# Nanobody substitutions at a helical face of xenobiotic reductase B

This site on xenobiotic reductase B from Bacteroidales posed a problem of mixed chemistry. Its helices and neighboring loops presented valine, isoleucine and tyrosine side chains among asparagines, serines and many glutamates. A binder had to cover the greasy patches while paying for any water it stripped from the polar groups between them.

The target sequence, which may be one domain of the protein: MCEYAEIENIKLSNGKTIKQVNEEVSKEVERIYLEGWSKGIAIPYRDNKGNIHLANPDGSEDLVEFNRKERSYKILSRVADKGKGRYAYLLIELNKLL

The starting binder, a nanobody (VHH): QVQLVESGGGLVQAGGSLRLSCAASGRTFIISLIAWFRRAPGKEREFVAAITLVRGTTYYTDSVKGRFTISRDHAKNTVSLQMNSLRPEDTAVYYCAAIHGSLETGEYGSSWGQGTRVTVSA

Predicted structure:
Amino acid sequence: MCEYAEIENIKLSNGKTIKQVNEEVSKEVERIYLEGWSKGIAIPYRDNKGNIHLANPDGSEDLVEFNRKERSYKILSRVADKGKGRYAYLLIELNKLL
Amino acid sequence: QVQLVESGGGLVQAGGSLRLSCAASGRTFIISLIAWFRRAPGKEREFVAAITLVRGTTYYTDSVKGRFTISRDHAKNTVSLQMNSLRPEDTAVYYCAAIHGSLETGEYGSSWGQGTRVTVSA
Repeated sequence: MCEYAEIENIKLSNGKTIKQVNEEVSKEVERIYLEGWSKGIAIPYRDNKGNIHLANPDGSEDLVEFNRKERSYKILSRVADKGKGRYAYLLIELNKLL
Repeated sequence: QVQLVESGGGLVQAGGSLRLSCAASGRTFIISLIAWFRRAPGKEREFVAAITLVRGTTYYTDSVKGRFTISRDHAKNTVSLQMNSLRPEDTAVYYCAAIHGSLETGEYGSSWGQGTRVTVSA
């Protein structure tokens, strides 16, 4: 039994269901990635442990540390090769725009 | 999957306050929203509050509006539920849920904690 199925149709105070809000937020994340990657910009995100990743336009990912003094990221390690990152699926959508 | 751990439950007198926290661990998906649910003895699970993780939009069930505040601590990567002006009818086991989109798995889904008990005595 899928617990998400038990709650997805619950209506929130704005009249939208949990499913509808989940879908809207998911599309916002996709748009942010597609927009940034179309400009060649890597997108930082935090995982649930607080670690910072850069999601690169080629679909790779790096684990990074933010340097406040230099206002830049220091690459600590490559955690996913080209096309293997958590969001590399979006490369298919980006290529459709060319 | 994400593992969630709730904390902050306990016994409190009516009119009192508690602060619940929800911490995530394990492999992460992008989480669209964190929600609190509760189950009172003999009742069905009910939605309490939620916060979205891109814009921070909050939602509350009517019975808790003005008394409960859901918030996010980016530094600790936790979500909290501040519960003020507690009433005996708030007595329940409180669960946090991480609700995620389909970007990484192709499927929408949720992950749940074990729950934390809140008892409000008259």

Residues are numbered sequentially along each chain, without an antibody numbering scheme, and CDR1 to CDR3 are the nanobody's variable loops. Nothing here was measured: every structure and outcome was a computational prediction. Each trial made one substitution in the current lead, the best design up to that point, and was compared with it.

## Trial 1: S32D

S32D, placed in the starting design, was predicted to be strongly unfavorable to binding. Ser32 in CDR1 had formed hydrogen bonds with target Asn22 and Ser26 while resting against Asn22 and Val25. The aspartate variant could not be positioned reliably. A carboxylate is costly to remove from water and normally cannot donate hydrogen bonds, either of which may have mattered here. Serine stayed.

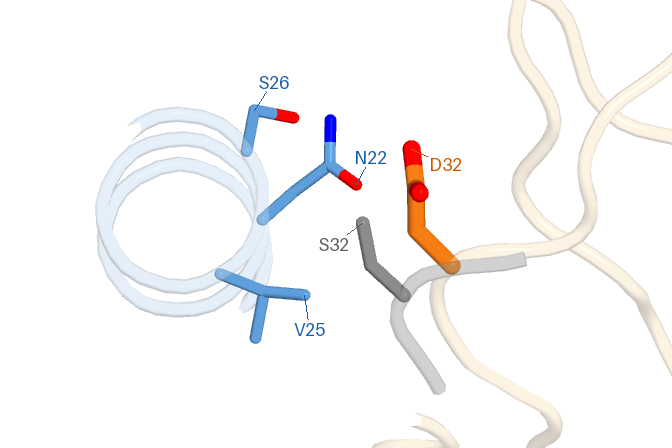
S32D is shown with the old side chain in gray, the new one in orange, and target Asn22, Val25 and Ser26 in blue. These views use one predicted model apiece and draw its polar contacts as dashes; some don't hold up in repeat predictions, and the text doesn't count them.

## Trial 2: G109N

Variant G109N, modelled against the target, showed a loss in predicted affinity. Gly109 in CDR3 had only grazed target Tyr4, and with asparagine the binding arrangement became uncertain. So faint a contact explained little, though the loop may have needed glycine's small size or backbone freedom. The substitution was dropped.

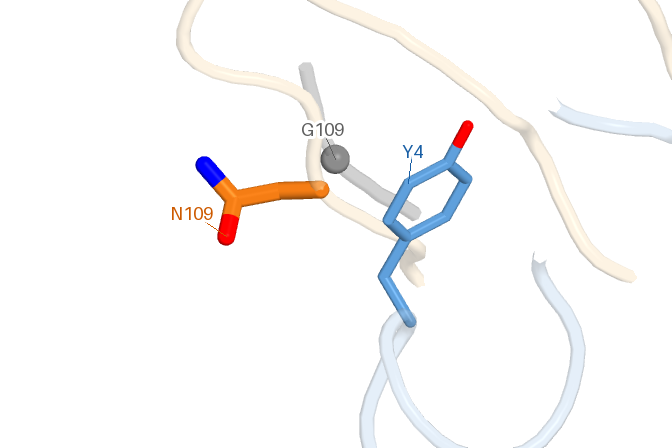
G109N is shown beside target Tyr4.

## Trial 3: I99D

The I99D change seemed to hurt predicted binding badly. Ile99 in CDR3 had nestled among target Tyr4, Ile7, Ile18 and Asn22, and no dependable complex emerged with aspartate. The likely cause was a charge pushed into a largely hydrophobic patch, together with the loss of nonpolar surface. The current lead was unchanged.

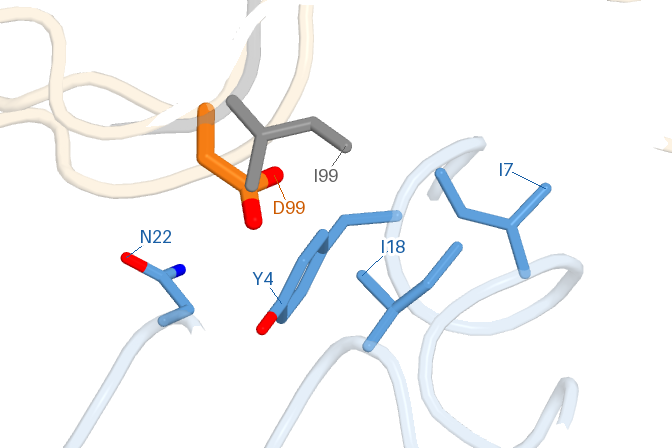
I99D is laid onto the earlier design's pose, among target Tyr4, Ile7, Ile18 and Asn22.

## Trial 4: I99N

In brief, the prediction for I99N was far worse. Asparagine replaced the same isoleucine that had met target Tyr4, Ile7, Ile18 and Asn22, and again the binder found no convincing placement. Because asparagine is neutral and close to aspartate in size, charge alone could not account for both results. The patch appeared to need a longer or greasier side chain than either. Isoleucine was kept.

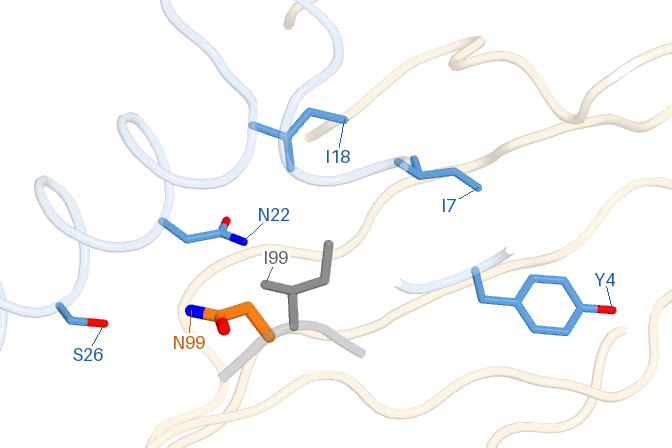
I99N is shown with target Tyr4, Ile7, Ile18, Asn22 and Ser26.

## Trial 5: T52W

Placed in the current lead, T52W appeared highly unfavorable to computed binding. Thr52 in CDR2 had leaned on target Val25, whereas the tryptophan model was too uncertain to assign contacts. Tryptophan can be a good partner for valine, so the trouble was probably the bulk of its double ring in a space that suited threonine. It was not carried forward.

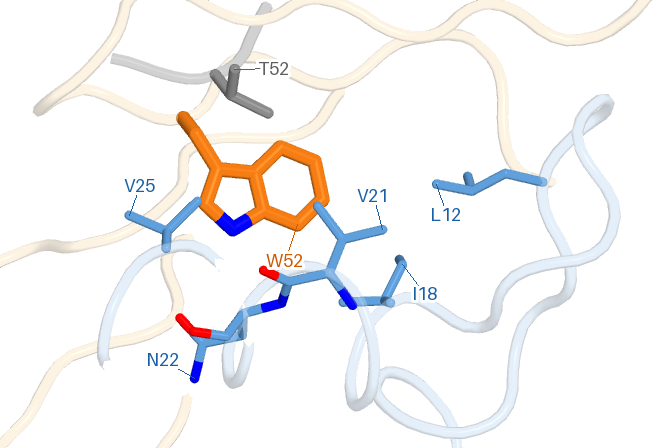
T52W is shown with target Leu12, Ile18, Val21, Asn22 and Val25.

## Trial 6: Y108I

Variant Y108I showed a large loss in predicted affinity. Tyr108 in CDR3 had lain across target Tyr4, Asn22 and Glu23, and the isoleucine variant had no well-defined binding mode. A short, branched side chain presumably could not replace a flat ring spanning aromatic and polar neighbors. Tyrosine remained.

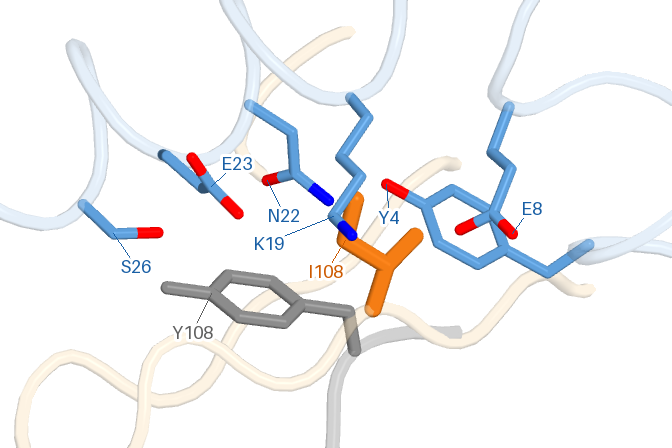
Y108I is laid onto the earlier design's pose, near target Tyr4, Asn22, Glu23 and Ser26.

## Trial 7: S32N

The S32N change was predicted to help. Like serine, binder Asn32 hydrogen-bonded to target Asn22 and Ser26 and touched Val25, but it also bonded to the backbone of Asn22. Elsewhere, binder Thr28 lost a backbone hydrogen bond to target Arg86, and binder Ile30 left target Val29.

An amide reaches farther than a hydroxyl and, unlike aspartate, both donates and accepts hydrogen bonds without carrying a charge. That plausibly explained why two side chains of similar shape fared so differently. The S32N variant became the current lead.

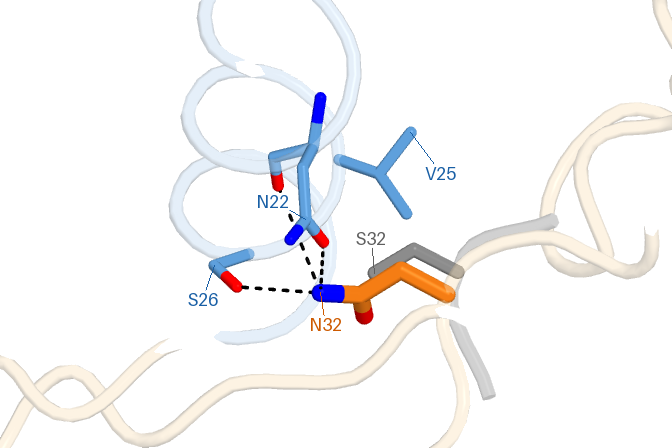
S32N is shown with target Asn22, Val25 and Ser26.

## Trial 8: V54L

In a word, the prediction for V54L was better. Val54 in CDR2 had contacted target Val25 and Glu28, while leucine reached along the helix to Glu28, Val29 and Ile32. Binder Arg55 gave up its packing against target Glu28. Leucine's extra carbon probably let it cover more of the helix's hydrophobic side. V54L joined S32N in the current lead.

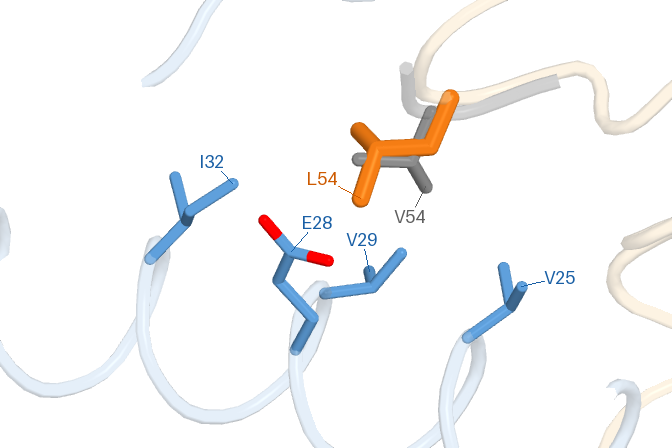
V54L is shown with target Val25, Glu28, Val29 and Ile32.

## Trial 9: S110F

S110F, added to the current lead, seemed unfavorable to modelled binding. Ser110 in CDR3 had touched target Tyr4 and hydrogen-bonded to its backbone. Phenylalanine spread over target Cys2, Tyr4 and Ile7 but had no hydroxyl to keep that bond. The salt bridge from binder Arg45 to target Glu6 also disappeared, as did the contact from binder Asn77 to target Asn48. The added nonpolar contact apparently did not repay these losses, and serine was retained.

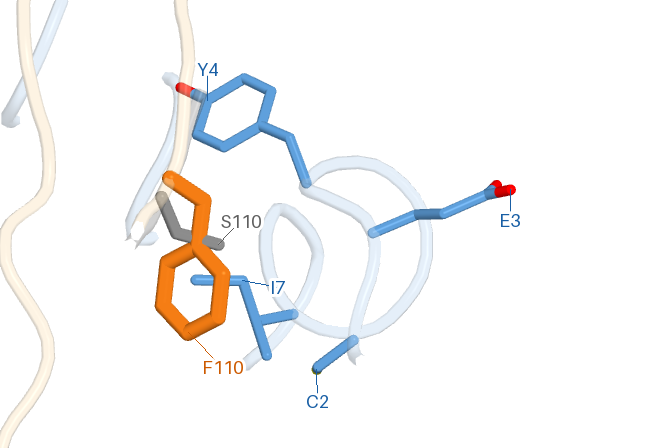
S110F is shown with target Cys2, Glu3, Tyr4 and Ile7.

## Trial 10: N32L

Variant N32L suffered a steep loss in computed affinity. Binder Asn32 had bonded to target Asn22 and Ser26 beside Val25, and with leucine no trustworthy arrangement was found. Leucine is near asparagine in size, but its side chain forms no hydrogen bonds. Taken with serine and aspartate, it suggested that this position needed a polar but uncharged group. Asparagine stayed.

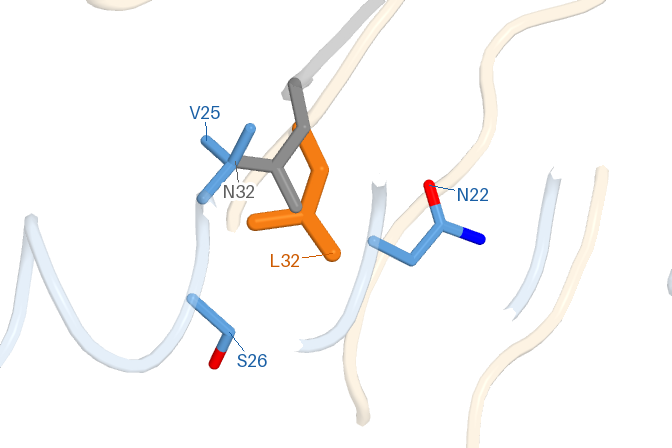
N32L is shown with target Asn22, Val25 and Ser26.

## Trial 11: R27E

The R27E change seemed to do almost nothing to predicted binding. Arg27 in CDR1 had just brushed target Arg86, and glutamate made only glancing contact with target Asn48 and Arg86. Binder Tyr108 picked up a contact with target Ser26. Reversing the charge near an arginine produced no salt bridge, perhaps because the side chain stayed mostly in water. The current lead kept arginine.

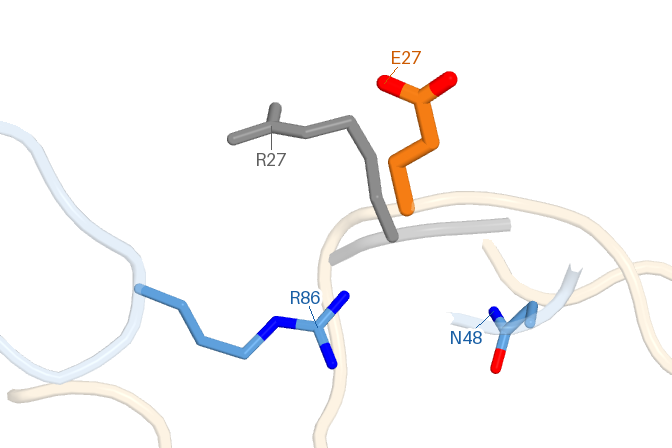
R27E is shown with target Asn48 and Arg86.

## Trial 12: S102R

Summed up in a word, the prediction for S102R was neutral. Ser102 in CDR3 had scarcely reached target Ser26, whereas arginine formed a salt bridge with target Glu30. Exposed ion pairs often return little more than the cost of shedding water and ordering a long side chain, which may have been the case here. The substitution was not adopted.

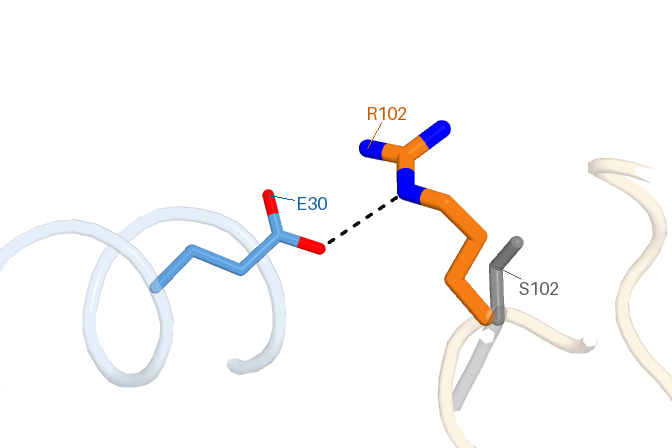
S102R is shown beside target Glu30.

## Trial 13: T52H

In the current lead, T52H was predicted to be unfavorable to binding. Histidine met target Val25 as threonine had, and binder Tyr108 gained contact with target Ser26. However, binder Leu33 parted from target Asn22, binder Leu54 from target Val29, and binder Arg45 from its salt bridge with target Glu6.

The ring may have nudged neighboring residues off the helix. That reading fit the order at this position, with threonine ahead, histidine a loss and the larger tryptophan a heavy loss. Threonine was kept.

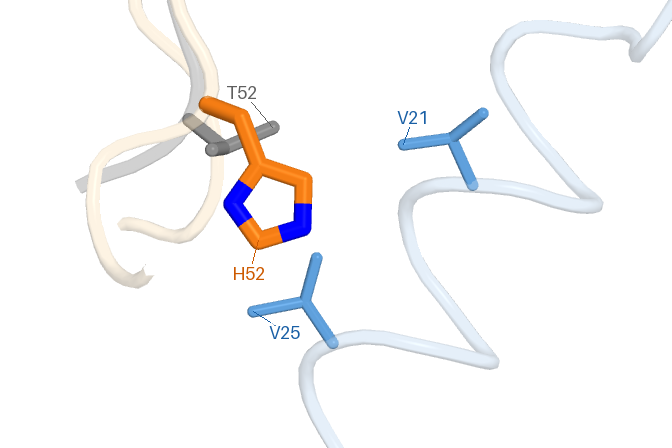
T52H is shown with target Val21 and Val25.

## Trial 14: E104D

Variant E104D showed essentially no change in predicted affinity. Glu104 in CDR3 had rested against target Tyr89 in the current lead, and aspartate did the same. With charge and contact preserved, shortening the side chain by one carbon appeared to matter little. Glutamate remained.

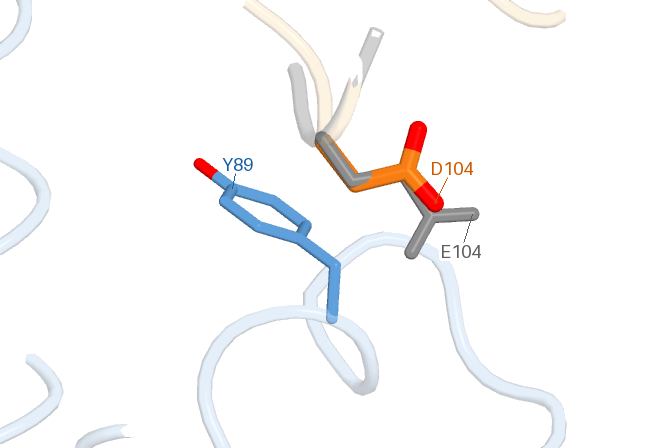
E104D is shown beside target Tyr89.

## Trial 15: I99M

The I99M change seemed to help modelled binding. In the current lead, binder Ile99 had contacted target Ile7, Ile18 and Asn22, and methionine exchanged Ile7 for Tyr4 while keeping the others. Binder Ile30 gained contact with target Tyr89, and binder Leu33 lost target Val21. Binder Asn32 settled against target Asn22 and Ser26, giving up its hydrogen bonds to Ser26 and the Asn22 backbone.

Methionine kept the hydrophobic character that aspartate and asparagine lacked, and its flexible, unbranched chain may have fitted the patch better than isoleucine. With so much shifting, no single contact explained the gain. I99M was carried forward with S32N/V54L.

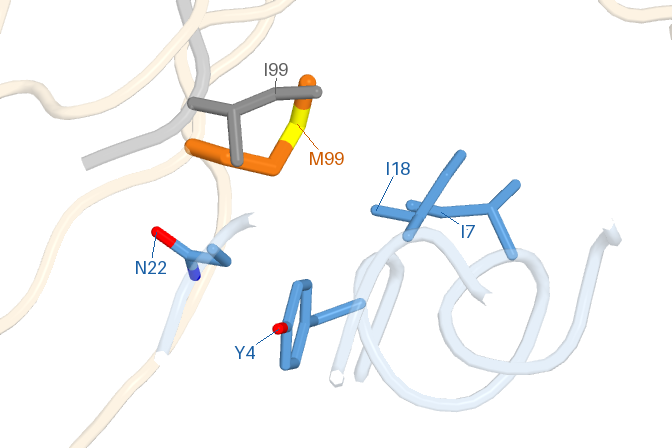
I99M is shown with target Tyr4, Ile7, Ile18 and Asn22.

## Trial 16: S102D

The one-word verdict on S102D, as predicted, was worse. Binder Ser102 had skimmed target Ser26, Glu30 and Tyr89, while aspartate only skimmed Tyr89. Binder Gly101 lost its backbone hydrogen bond to target Ser26, and binder Leu103 shifted its packing from target Glu93 to Glu30. Binder Asn77 lost its bond to the backbone of target Asp47, although binder Asn32 regained one to the backbone of target Asn22.

Repulsion from target Glu30 may have displaced the loop, which would also fit the tolerance of serine and arginine here. The current lead was unchanged.

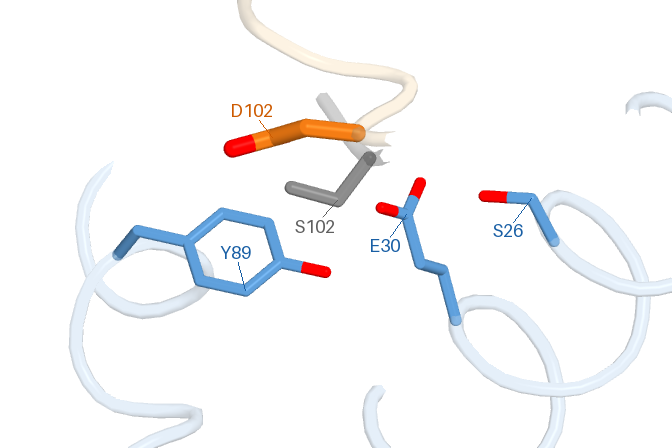
S102D is shown with target Ser26, Glu30 and Tyr89.

## Trial 17: Y108H

Y108H, placed in the current lead, appeared unfavorable to predicted binding. Binder Tyr108 had covered target Tyr4, Glu23 and Ser26. Histidine kept these, added target Asn22 and hydrogen-bonded to Ser26. Binder Asn32 recovered its bonds to target Ser26 and the Asn22 backbone, and the backbone of binder Phe29 bonded to target Arg86. Against that, binder Gly101 and Leu103 lost their backbone bonds to target Ser26 and Glu30, respectively, and Leu103 left target Glu93.

Tyrosine's larger ring may have helped seat CDR3 along the helix, a role that histidine filled partly and isoleucine poorly. Tyrosine was retained.

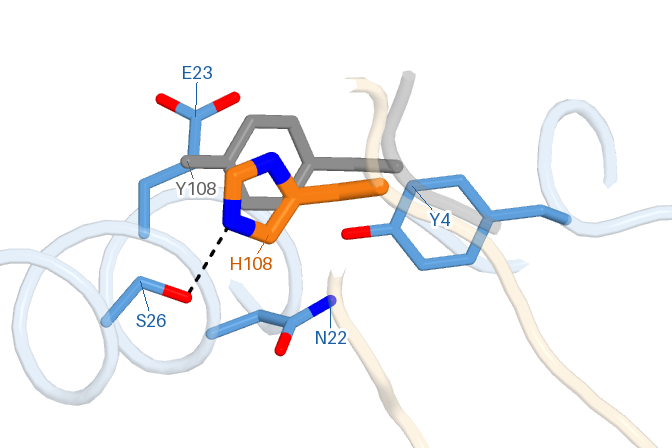
Y108H is shown with target Tyr4, Asn22, Glu23 and Ser26.

## The resulting design

The best design overall was S32N/V54L/I99M. Its predicted binding was far better than that of the start, and its interface was modelled with confidence.

Its sequence: QVQLVESGGGLVQAGGSLRLSCAASGRTFIINLIAWFRRAPGKEREFVAAITLLRGTTYYTDSVKGRFTISRDHAKNTVSLQMNSLRPEDTAVYYCAAMHGSLETGEYGSSWGQGTRVTVSA

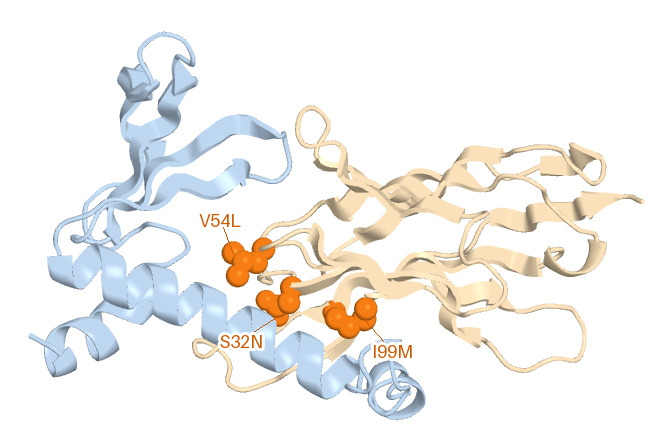
The whole final complex is shown with the target in pale blue, the binder in pale orange, and the side chains of S32N/V54L/I99M as orange spheres.

## What this target wants from a binder

The predictions favored an interface centered on the target helix around Asn22, Val25 and Ser26. Facing it, binder position 32 did best with a neutral hydrogen-bonding side chain, asparagine ahead of serine. Hydrophobic residues were preferred on either side: methionine at 99 against target Tyr4 and Ile18, and leucine at 54 against target Val29 and Ile32. Among the residues tried, the binder also did best with compact Thr52, aromatic Tyr108, flexible Gly109 and hydrogen-bonding Ser110.

Other contacts in the final model went untested. The CDR3 backbone bonded to target Asn22, Ser26 and Glu30, and framework Phe37, Phe47 and Trp112 together covered target Ile7 and Leu12. Binder Arg45 paired with target Glu3 and Glu6, and binder Arg55 with target Glu28.

In the binder, the predictions disfavored aspartate or leucine at 32, short polar residues at 99, rings at 52 or 110, smaller replacements for Tyr108, and aspartate at 102. Glutamate at 27, arginine at 102 and aspartate at 104 made little difference. A new salt bridge or hydrogen bond did not by itself improve predicted binding, so each was best judged alongside what the rest of the interface gave up.